Scientist: The surface this nanobody covers on acetolactate synthase from Massilia is mostly helical, with the target's N-terminal stretch along one edge. Here are the sequences.

Target: MNDPHLPLRFSVPKTATLDTLEAVLAIARRGGLHLAALELDSSAAHDTVFLKLRALEPDLLDLFMTRLHNVIEIIDICPLPEKVARMHVA

Starting nanobody: QVQLQESGGGLVQAGGSLRLSCAASGRTSGIISYGWFRQAPGKEREFVAAIGVYTGSTKYVDSVKGRFTISRDNSKNTVYLEMNSLKPEDTAVYYCGARLSPRGSVEDPDGMDYWGQGTQVTVSS

Here is the predicted structure of the unmutated complex.
């Protein structure tokens, strides 16, 4: 398993969760990325999305992140270290 | 519309250390990776190290592995090259480069969209 991975989290208002997920997944698909994990946590005032993507090379993941910052409804985007990502897996 | 400003070069004895900085300004939001390259007199510009902006993925030329460390301060748009155990063959002008797209490997100087002006590193014995 030598393909690079990018775990990240982002927050969205609950009114925009489905539209935002659709947009984010479309960006990933068009960028040639593969979905390794996806989790939604609705316990807080905003929805938190944990997303792990895989790509053939790190450049594609870095390009994805530049595009992700253009999604209007996303409040907060954070690449995750591996141990922080484990804290959010139920 | 990206400006890159290198600093931190100088004269150092073999075995010594230097830390180079590359401050990025302007429209930096599209940059996917930064690289350090070097050029000795009469030679082609060669790859030294690269770092991905969001992944933090690093790559080094073999001759500097274990001696040089590339890093980035996200809050300052600044890329660093920590150079330790310097050798006379490390003498060169060091250039910072930035890429907007994955149109080649991070090692390819032709893939850089922007360059800094360079900073001289001289390692004496």

How does the binder sit there?

Colleague: Every structure and outcome here is a prediction from computed complexes, not a measurement. Numbering runs sequentially along each chain rather than by an antibody scheme. The binder's CDR2 lies over target D62, with CDR1 reaching toward target T66 and CDR3 toward target D59.

Scientist: What does the candidate I32K/P102T do to the binder?

Colleague: I32 in CDR1 rests against target D59, D62 and L63, and P102 in CDR3 against D59 and L63. The pair is predicted to be strongly deleterious, leaving no reliable pose. Lysine might seem suited to aspartates, but both substitutions take nonpolar cover away from target L63, which may matter more.

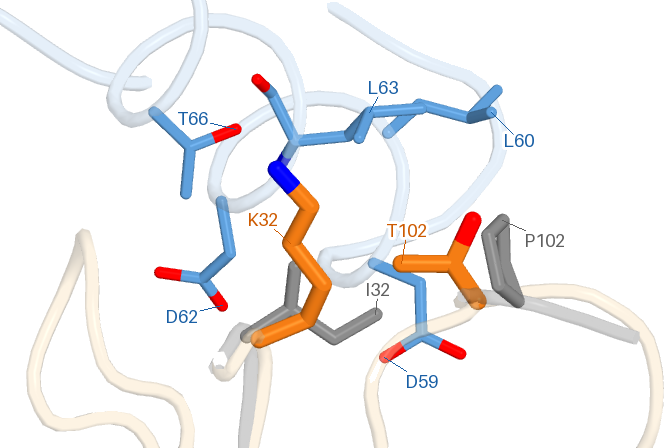
P102T and I32K overlaid on the earlier pose near target D59, D62 and L63, with old side chains gray, new ones orange and target residues blue. These views use one predicted model apiece and draw its polar contacts as dashes; some don't hold up in repeat predictions, and the text doesn't count them.

Scientist: And G52S/T55A, in CDR2?

Colleague: G52 grazes target D62. T55 touches target L61 and hydrogen-bonds to D62 through both backbone and side chain. The prediction is sharply deleterious, with no dependable complex. Alanine lacks the hydroxyl, and serine adds bulk where glycine has none; either could be responsible.

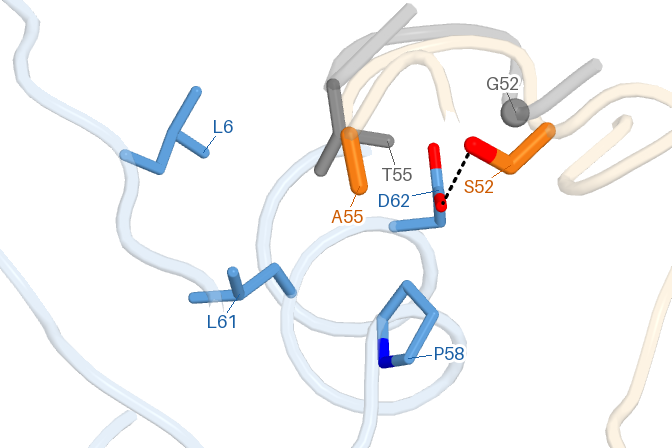
T55A and G52S beside target L61 and D62.

Scientist: What about G30S/I32P/G52R/R99H?

Colleague: G30 skims target T66, I32 and G52 lie by target D62, and R99 forms a salt bridge with target D59. The set is predicted to be highly deleterious, and the binder's placement becomes uncertain. Mostly uncharged histidine is a poor stand-in for arginine, and proline may distort CDR1, but the effects can't be separated.

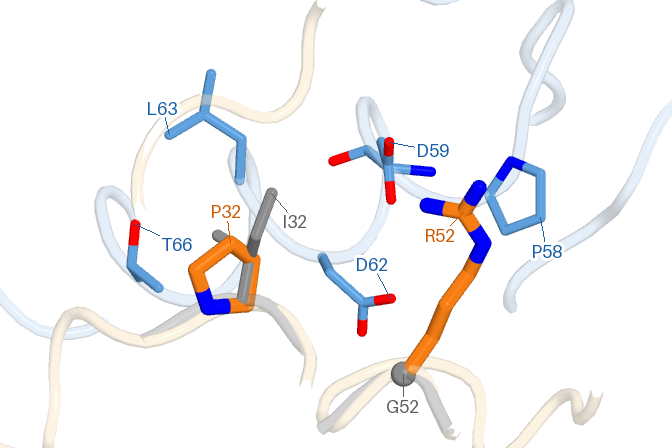
I32P and G52R overlaid on the earlier pose near target D59, D62 and L63.

Scientist: How does V53T/R99Y fare?

Colleague: V53 only brushes target D62, while R99 pairs with target D59. This is predicted to be very deleterious too, with no credible pose. Threonine roughly keeps valine's shape, so the loss of R99's positive charge is the likelier cause.

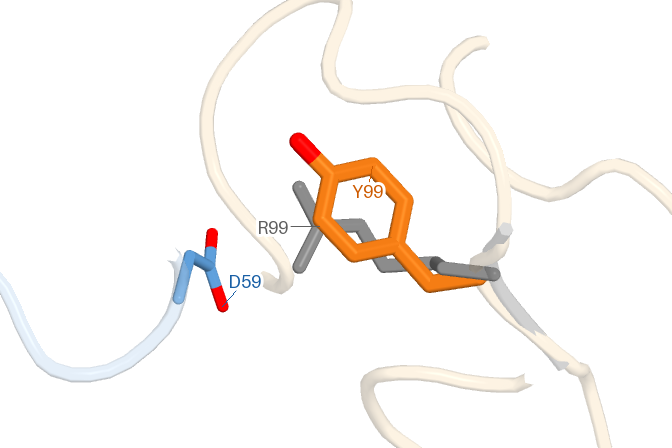
R99Y overlaid on the earlier pose beside target D59.

Scientist: Next is D108L/G111S, in CDR3.

Colleague: Neither residue keeps in contact with the target, and the change is predicted to be neutral. The replacements stay clear too, and binder I32 loses its contact with target D59 at no evident cost. The starting sequence remains the best design so far.

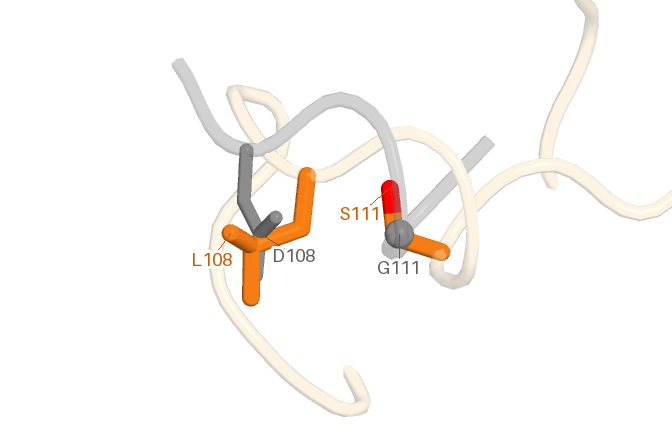
D108L and G111S, with no target residue near enough to draw.

Scientist: What happens with I32L/T55R?

Colleague: I32 sits against target D59, D62 and L63, and T55 hydrogen-bonds to D62. The predicted effect is severely deleterious, and no trustworthy pose emerges. Arginine could pair with aspartate in principle, but may be too long for a spot that holds a small hydroxyl. Leucine's different branching could also contribute.

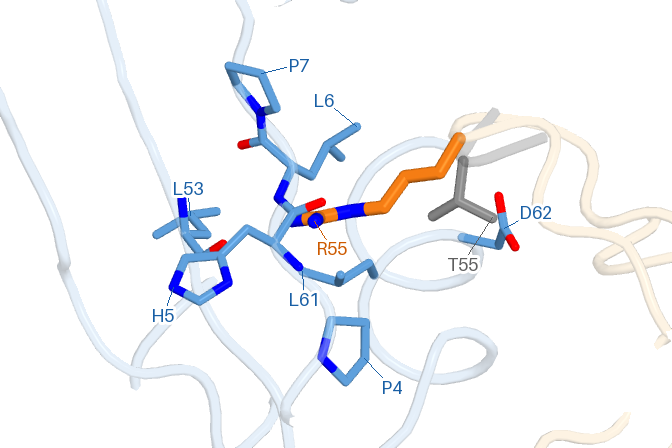
T55R overlaid on the earlier pose among target H5, L6, L61 and D62.

Scientist: And S29L/G52R?

Colleague: S29 has a glancing contact with target T66, as G52 does with target D62. Together they are predicted to be strongly deleterious, with no settled binding mode. G52R recurs here, suggesting that a light contact need not mean spare room, though S29L may share the blame.

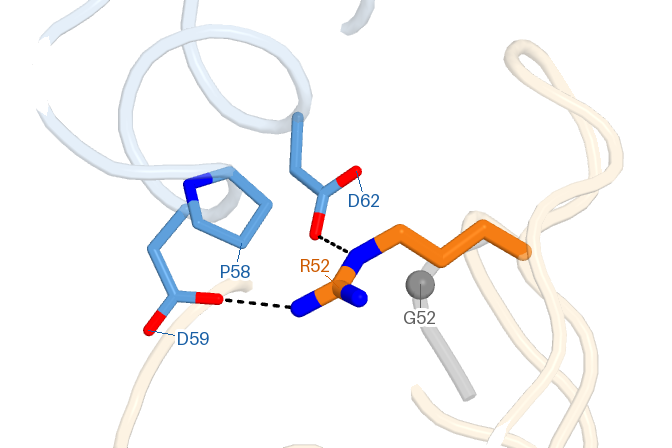
G52R near target P58, D59 and D62.

Scientist: What about S57Y/G104A?

Colleague: S57 in CDR2 lies against target P58, and G104 in CDR3 skims target D59. This candidate is predicted to be beneficial and becomes the best design so far. Y57 contacts target P4 as well as P58, and binder V53 gains a backbone hydrogen bond to target D62. Aromatic rings nestle well against prolines, so tyrosine is the likelier contributor; A104 still only grazes D59.

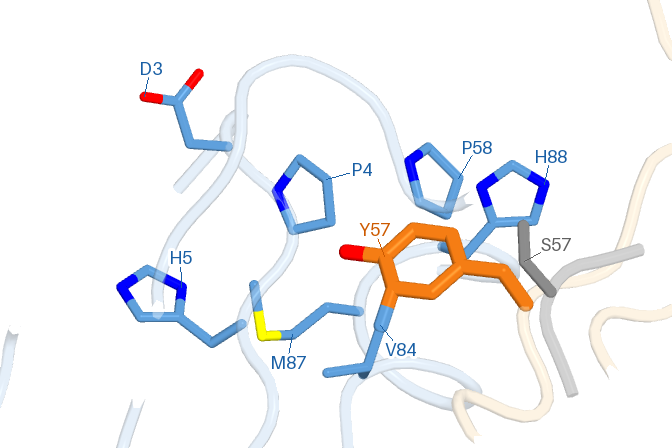
S57Y near target P4, H5 and P58.

Scientist: From there, what does Y54F/G56D/Y57K/T58S do?

Colleague: Y54 lies along target D62, M65 and H69, with a backbone hydrogen bond to D62, and Y57 covers target P4 and P58. Binder G56 and T58 make no lasting contact. The combination is predicted to be highly deleterious, without a reliable pose. Losing the ring at 57 could hurt, as could placing an aspartate in a loop that faces an acidic residue.

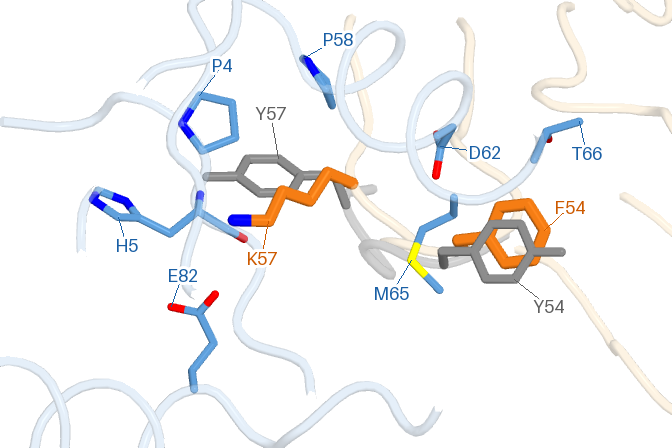
Y54F and Y57K near target P4, P58, D62 and M65.

Scientist: And V53A/T55S?

Colleague: V53 bonds to target D62 through its backbone; T55 uses backbone and hydroxyl, and also touches target L61. The prediction is beneficial, making this the best design so far. A53 and S55 keep the hydrogen bonds, while the L61 contact goes. Smaller side chains may let the loop settle around D62, though the contacts don't really explain the gain.

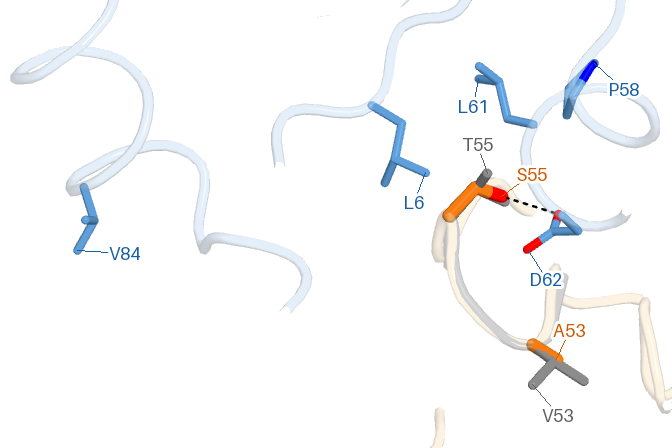
T55S and V53A beside target L61 and D62.

Scientist: How about A104N/M112Y?

Colleague: In the current design, neither of these CDR3 residues holds a contact with the target. The substitutions are predicted to be neutral and aren't carried forward. N104 and Y112 also stay off the target, which probably explains the indifference.

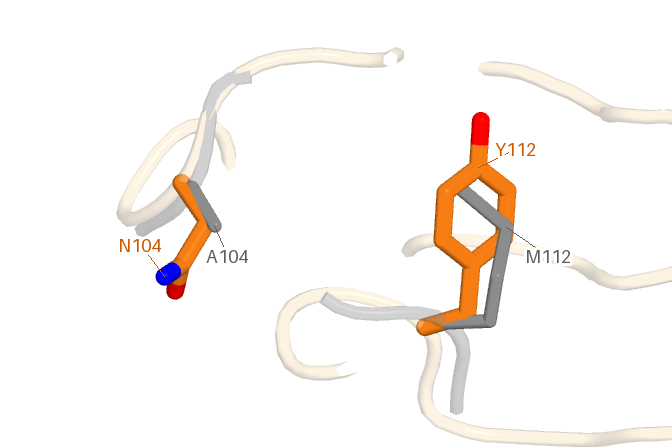
A104N and M112Y, with no target residue within drawing range.

Scientist: Then I31F/I32H/S55G/Y57I?

Colleague: I31 brushes target T66, I32 meets target D62 and L63, and S55 bonds to D62. Y57, still against the target prolines, now also hydrogen-bonds to the backbone of target H5. The set is predicted to be severely deleterious, leaving the pose unresolved. It removes the hydroxyl at 55, the ring at 57 and the aliphatic group at 32, so several causes are plausible.

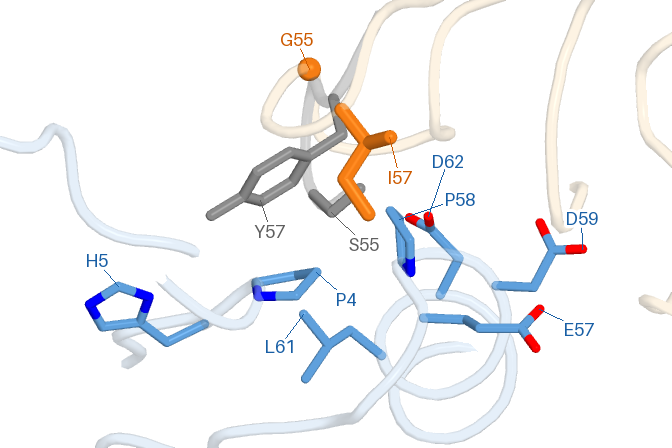
Y57I and S55G overlaid on the earlier pose near target P4, H5, P58 and D62.

Scientist: What is the outcome for G52R/A53V/Y57S/P102F?

Colleague: G52 and A53 adjoin target D62, Y57 reaches target P4, H5 and P58, and P102 rests on target D59 and L63. It is predicted to be very deleterious, with no convincing complex. Valine at 53 and serine at 57 both permit a pose in the starting design, so suspicion falls more on the bulky newcomers at 52 and 102.

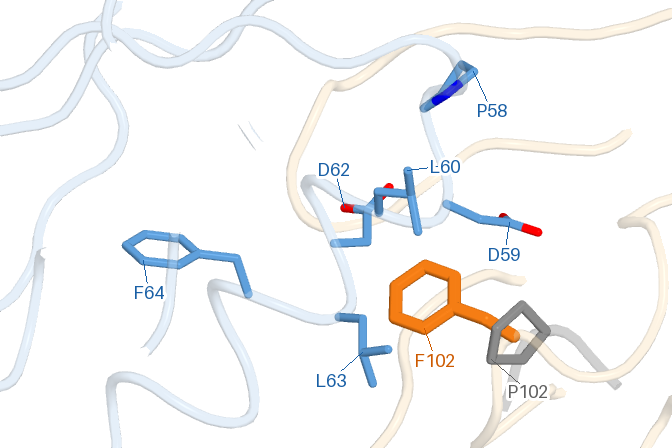
P102F overlaid on the earlier pose near target D59, L60 and L63.

Scientist: And Y57S/V106P?

Colleague: Y57 has those same contacts, and V106 in CDR3 grazes target D59. This pair is predicted to be deleterious, though less drastically. S57 keeps target P58 but loses P4 and H5. P106 is off the target, binder P102 loses D59, and binder S29 gains contact with target H69. The shorter reach at 57 probably costs something, but proline may disturb CDR3 too.

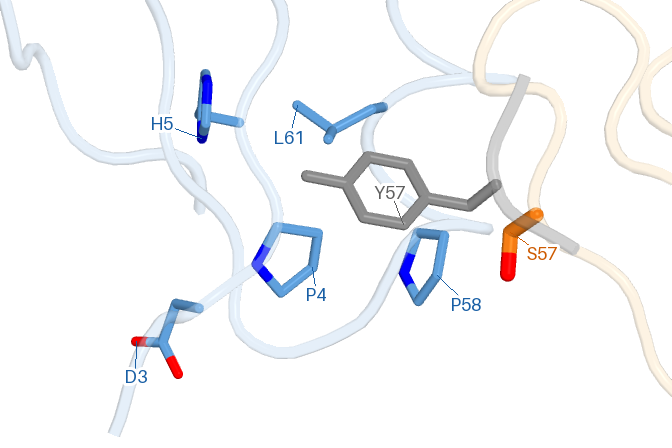
Y57S near target P4, H5 and P58.

Scientist: What about G30N/G52D?

Colleague: These glycines lightly touch target T66 and D62, respectively. Replacing them is predicted to be strongly deleterious, and the binder has no dependable placement. Aspartate might be repelled by D62, but candidates with serine or arginine at 52 fare badly too, so crowding or a need for glycine's flexibility is the broader inference.

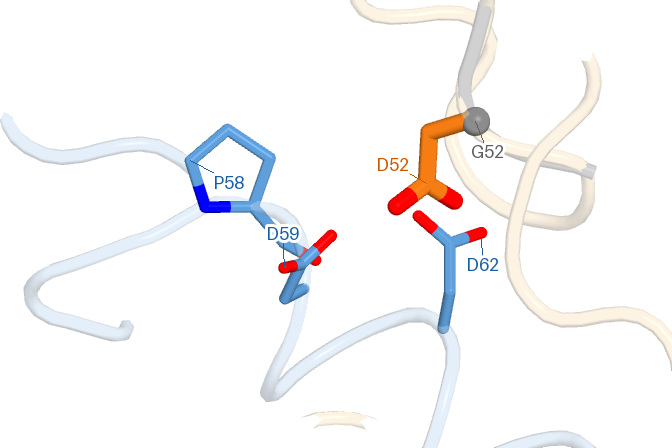
G52D overlaid on the earlier pose near target P58, D59 and D62.

Scientist: How does I31L/R99Y do?

Colleague: I31 skims target T66, and R99 makes the salt bridge to target D59. The predicted result is highly deleterious, again without a credible pose. R99Y has now gone badly alongside different, fairly conservative substitutions, which strengthens the case that the charge pair matters.

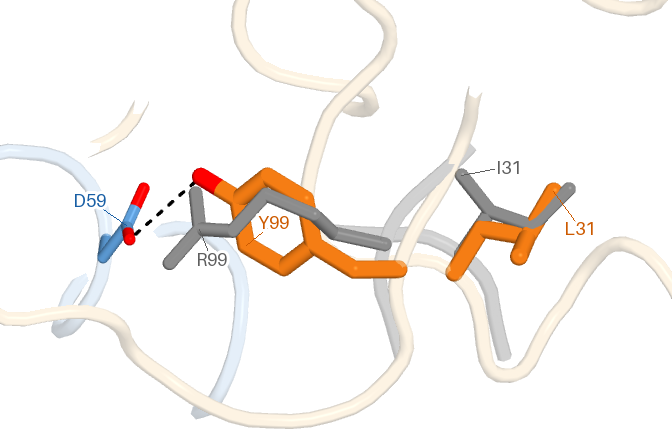
R99Y and I31L, with target D59.

Scientist: And S55Y/Y57F?

Colleague: S55 hydrogen-bonds to target D62, and Y57 to the backbone of target H5 while covering P4 and P58. The pair is predicted to be sharply deleterious, with no reliable complex. Tyrosine probably can't put its hydroxyl where serine's sits. Phenylalanine keeps the ring at 57 but gives up its hydroxyl, which may add to the damage.

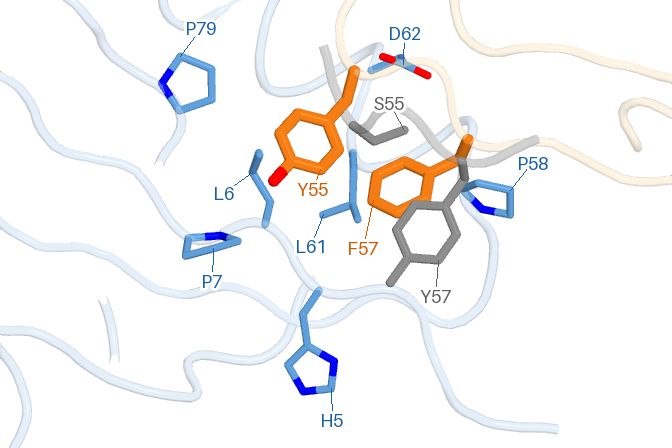
S55Y and Y57F near target H5, L6, P58 and D62.

Scientist: What does G30Q/I31T/L100R/A104N do?

Colleague: G30 and I31 brush target T66, while L100 and A104 have no persistent contact. This candidate is predicted to be beneficial and is kept. Q30 hydrogen-bonds to the backbone of T66, T31 still only grazes that residue, and R100 and N104 stay off the target. Glutamine's long, polar side chain offers the most visible explanation, though its effect isn't isolated.

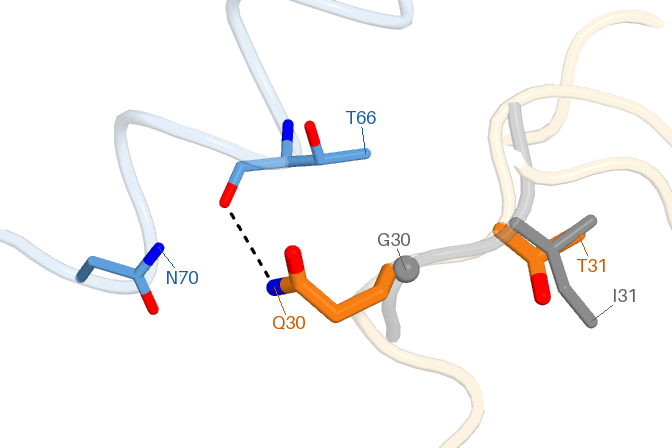
G30Q and I31T near target T66 and N70.

Scientist: Which design comes out best overall?

Colleague: That one, which is predicted to bind far better than the start, with a confidently modelled interface. It carries G30Q/I31T/V53A/T55S/S57Y/L100R/A104N.

Final nanobody: QVQLQESGGGLVQAGGSLRLSCAASGRTSQTISYGWFRQAPGKEREFVAAIGAYSGYTKYVDSVKGRFTISRDNSKNTVYLEMNSLKPEDTAVYYCGARRSPRNSVEDPDGMDYWGQGTQVTVSS

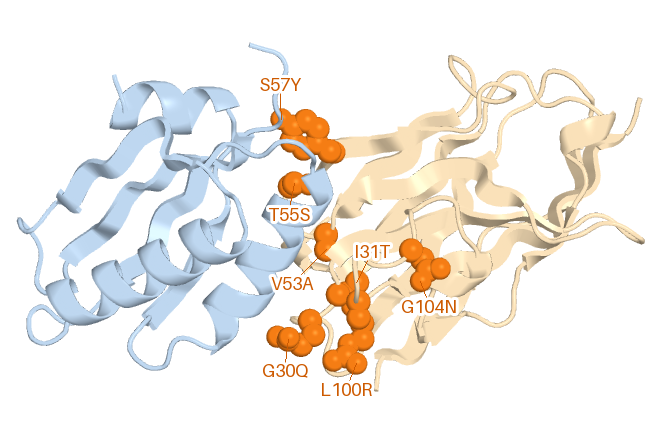
The whole final complex, with the target pale blue, the binder pale orange and side chains that differ from the start as orange spheres.

Scientist: So what does this target want from a binder?

Colleague: The predictions favor a compact CDR2 around target D62, with backbone hydrogen bonds from binder positions 53 to 55 and a small hydroxyl side chain at 55. They favor arginine at 99 opposite target D59, and nonpolar I32 and P102 against target L63. Binder Y54 covers target M65 and H69. At the edges, they favor tyrosine at 57, reaching target P4, P58 and the H5 backbone, and glutamine at 30, reaching the T66 backbone.

Since the substitutions always come in groups, the cautions are inferences. The predictions disfavor any of the tested side chains in place of binder G52, bulk or a missing hydroxyl at 55, loss of the charge at 99, and replacement of I32, Y57 or P102. Adding positive charge near the target's aspartates shows no sign of making up for a poor fit.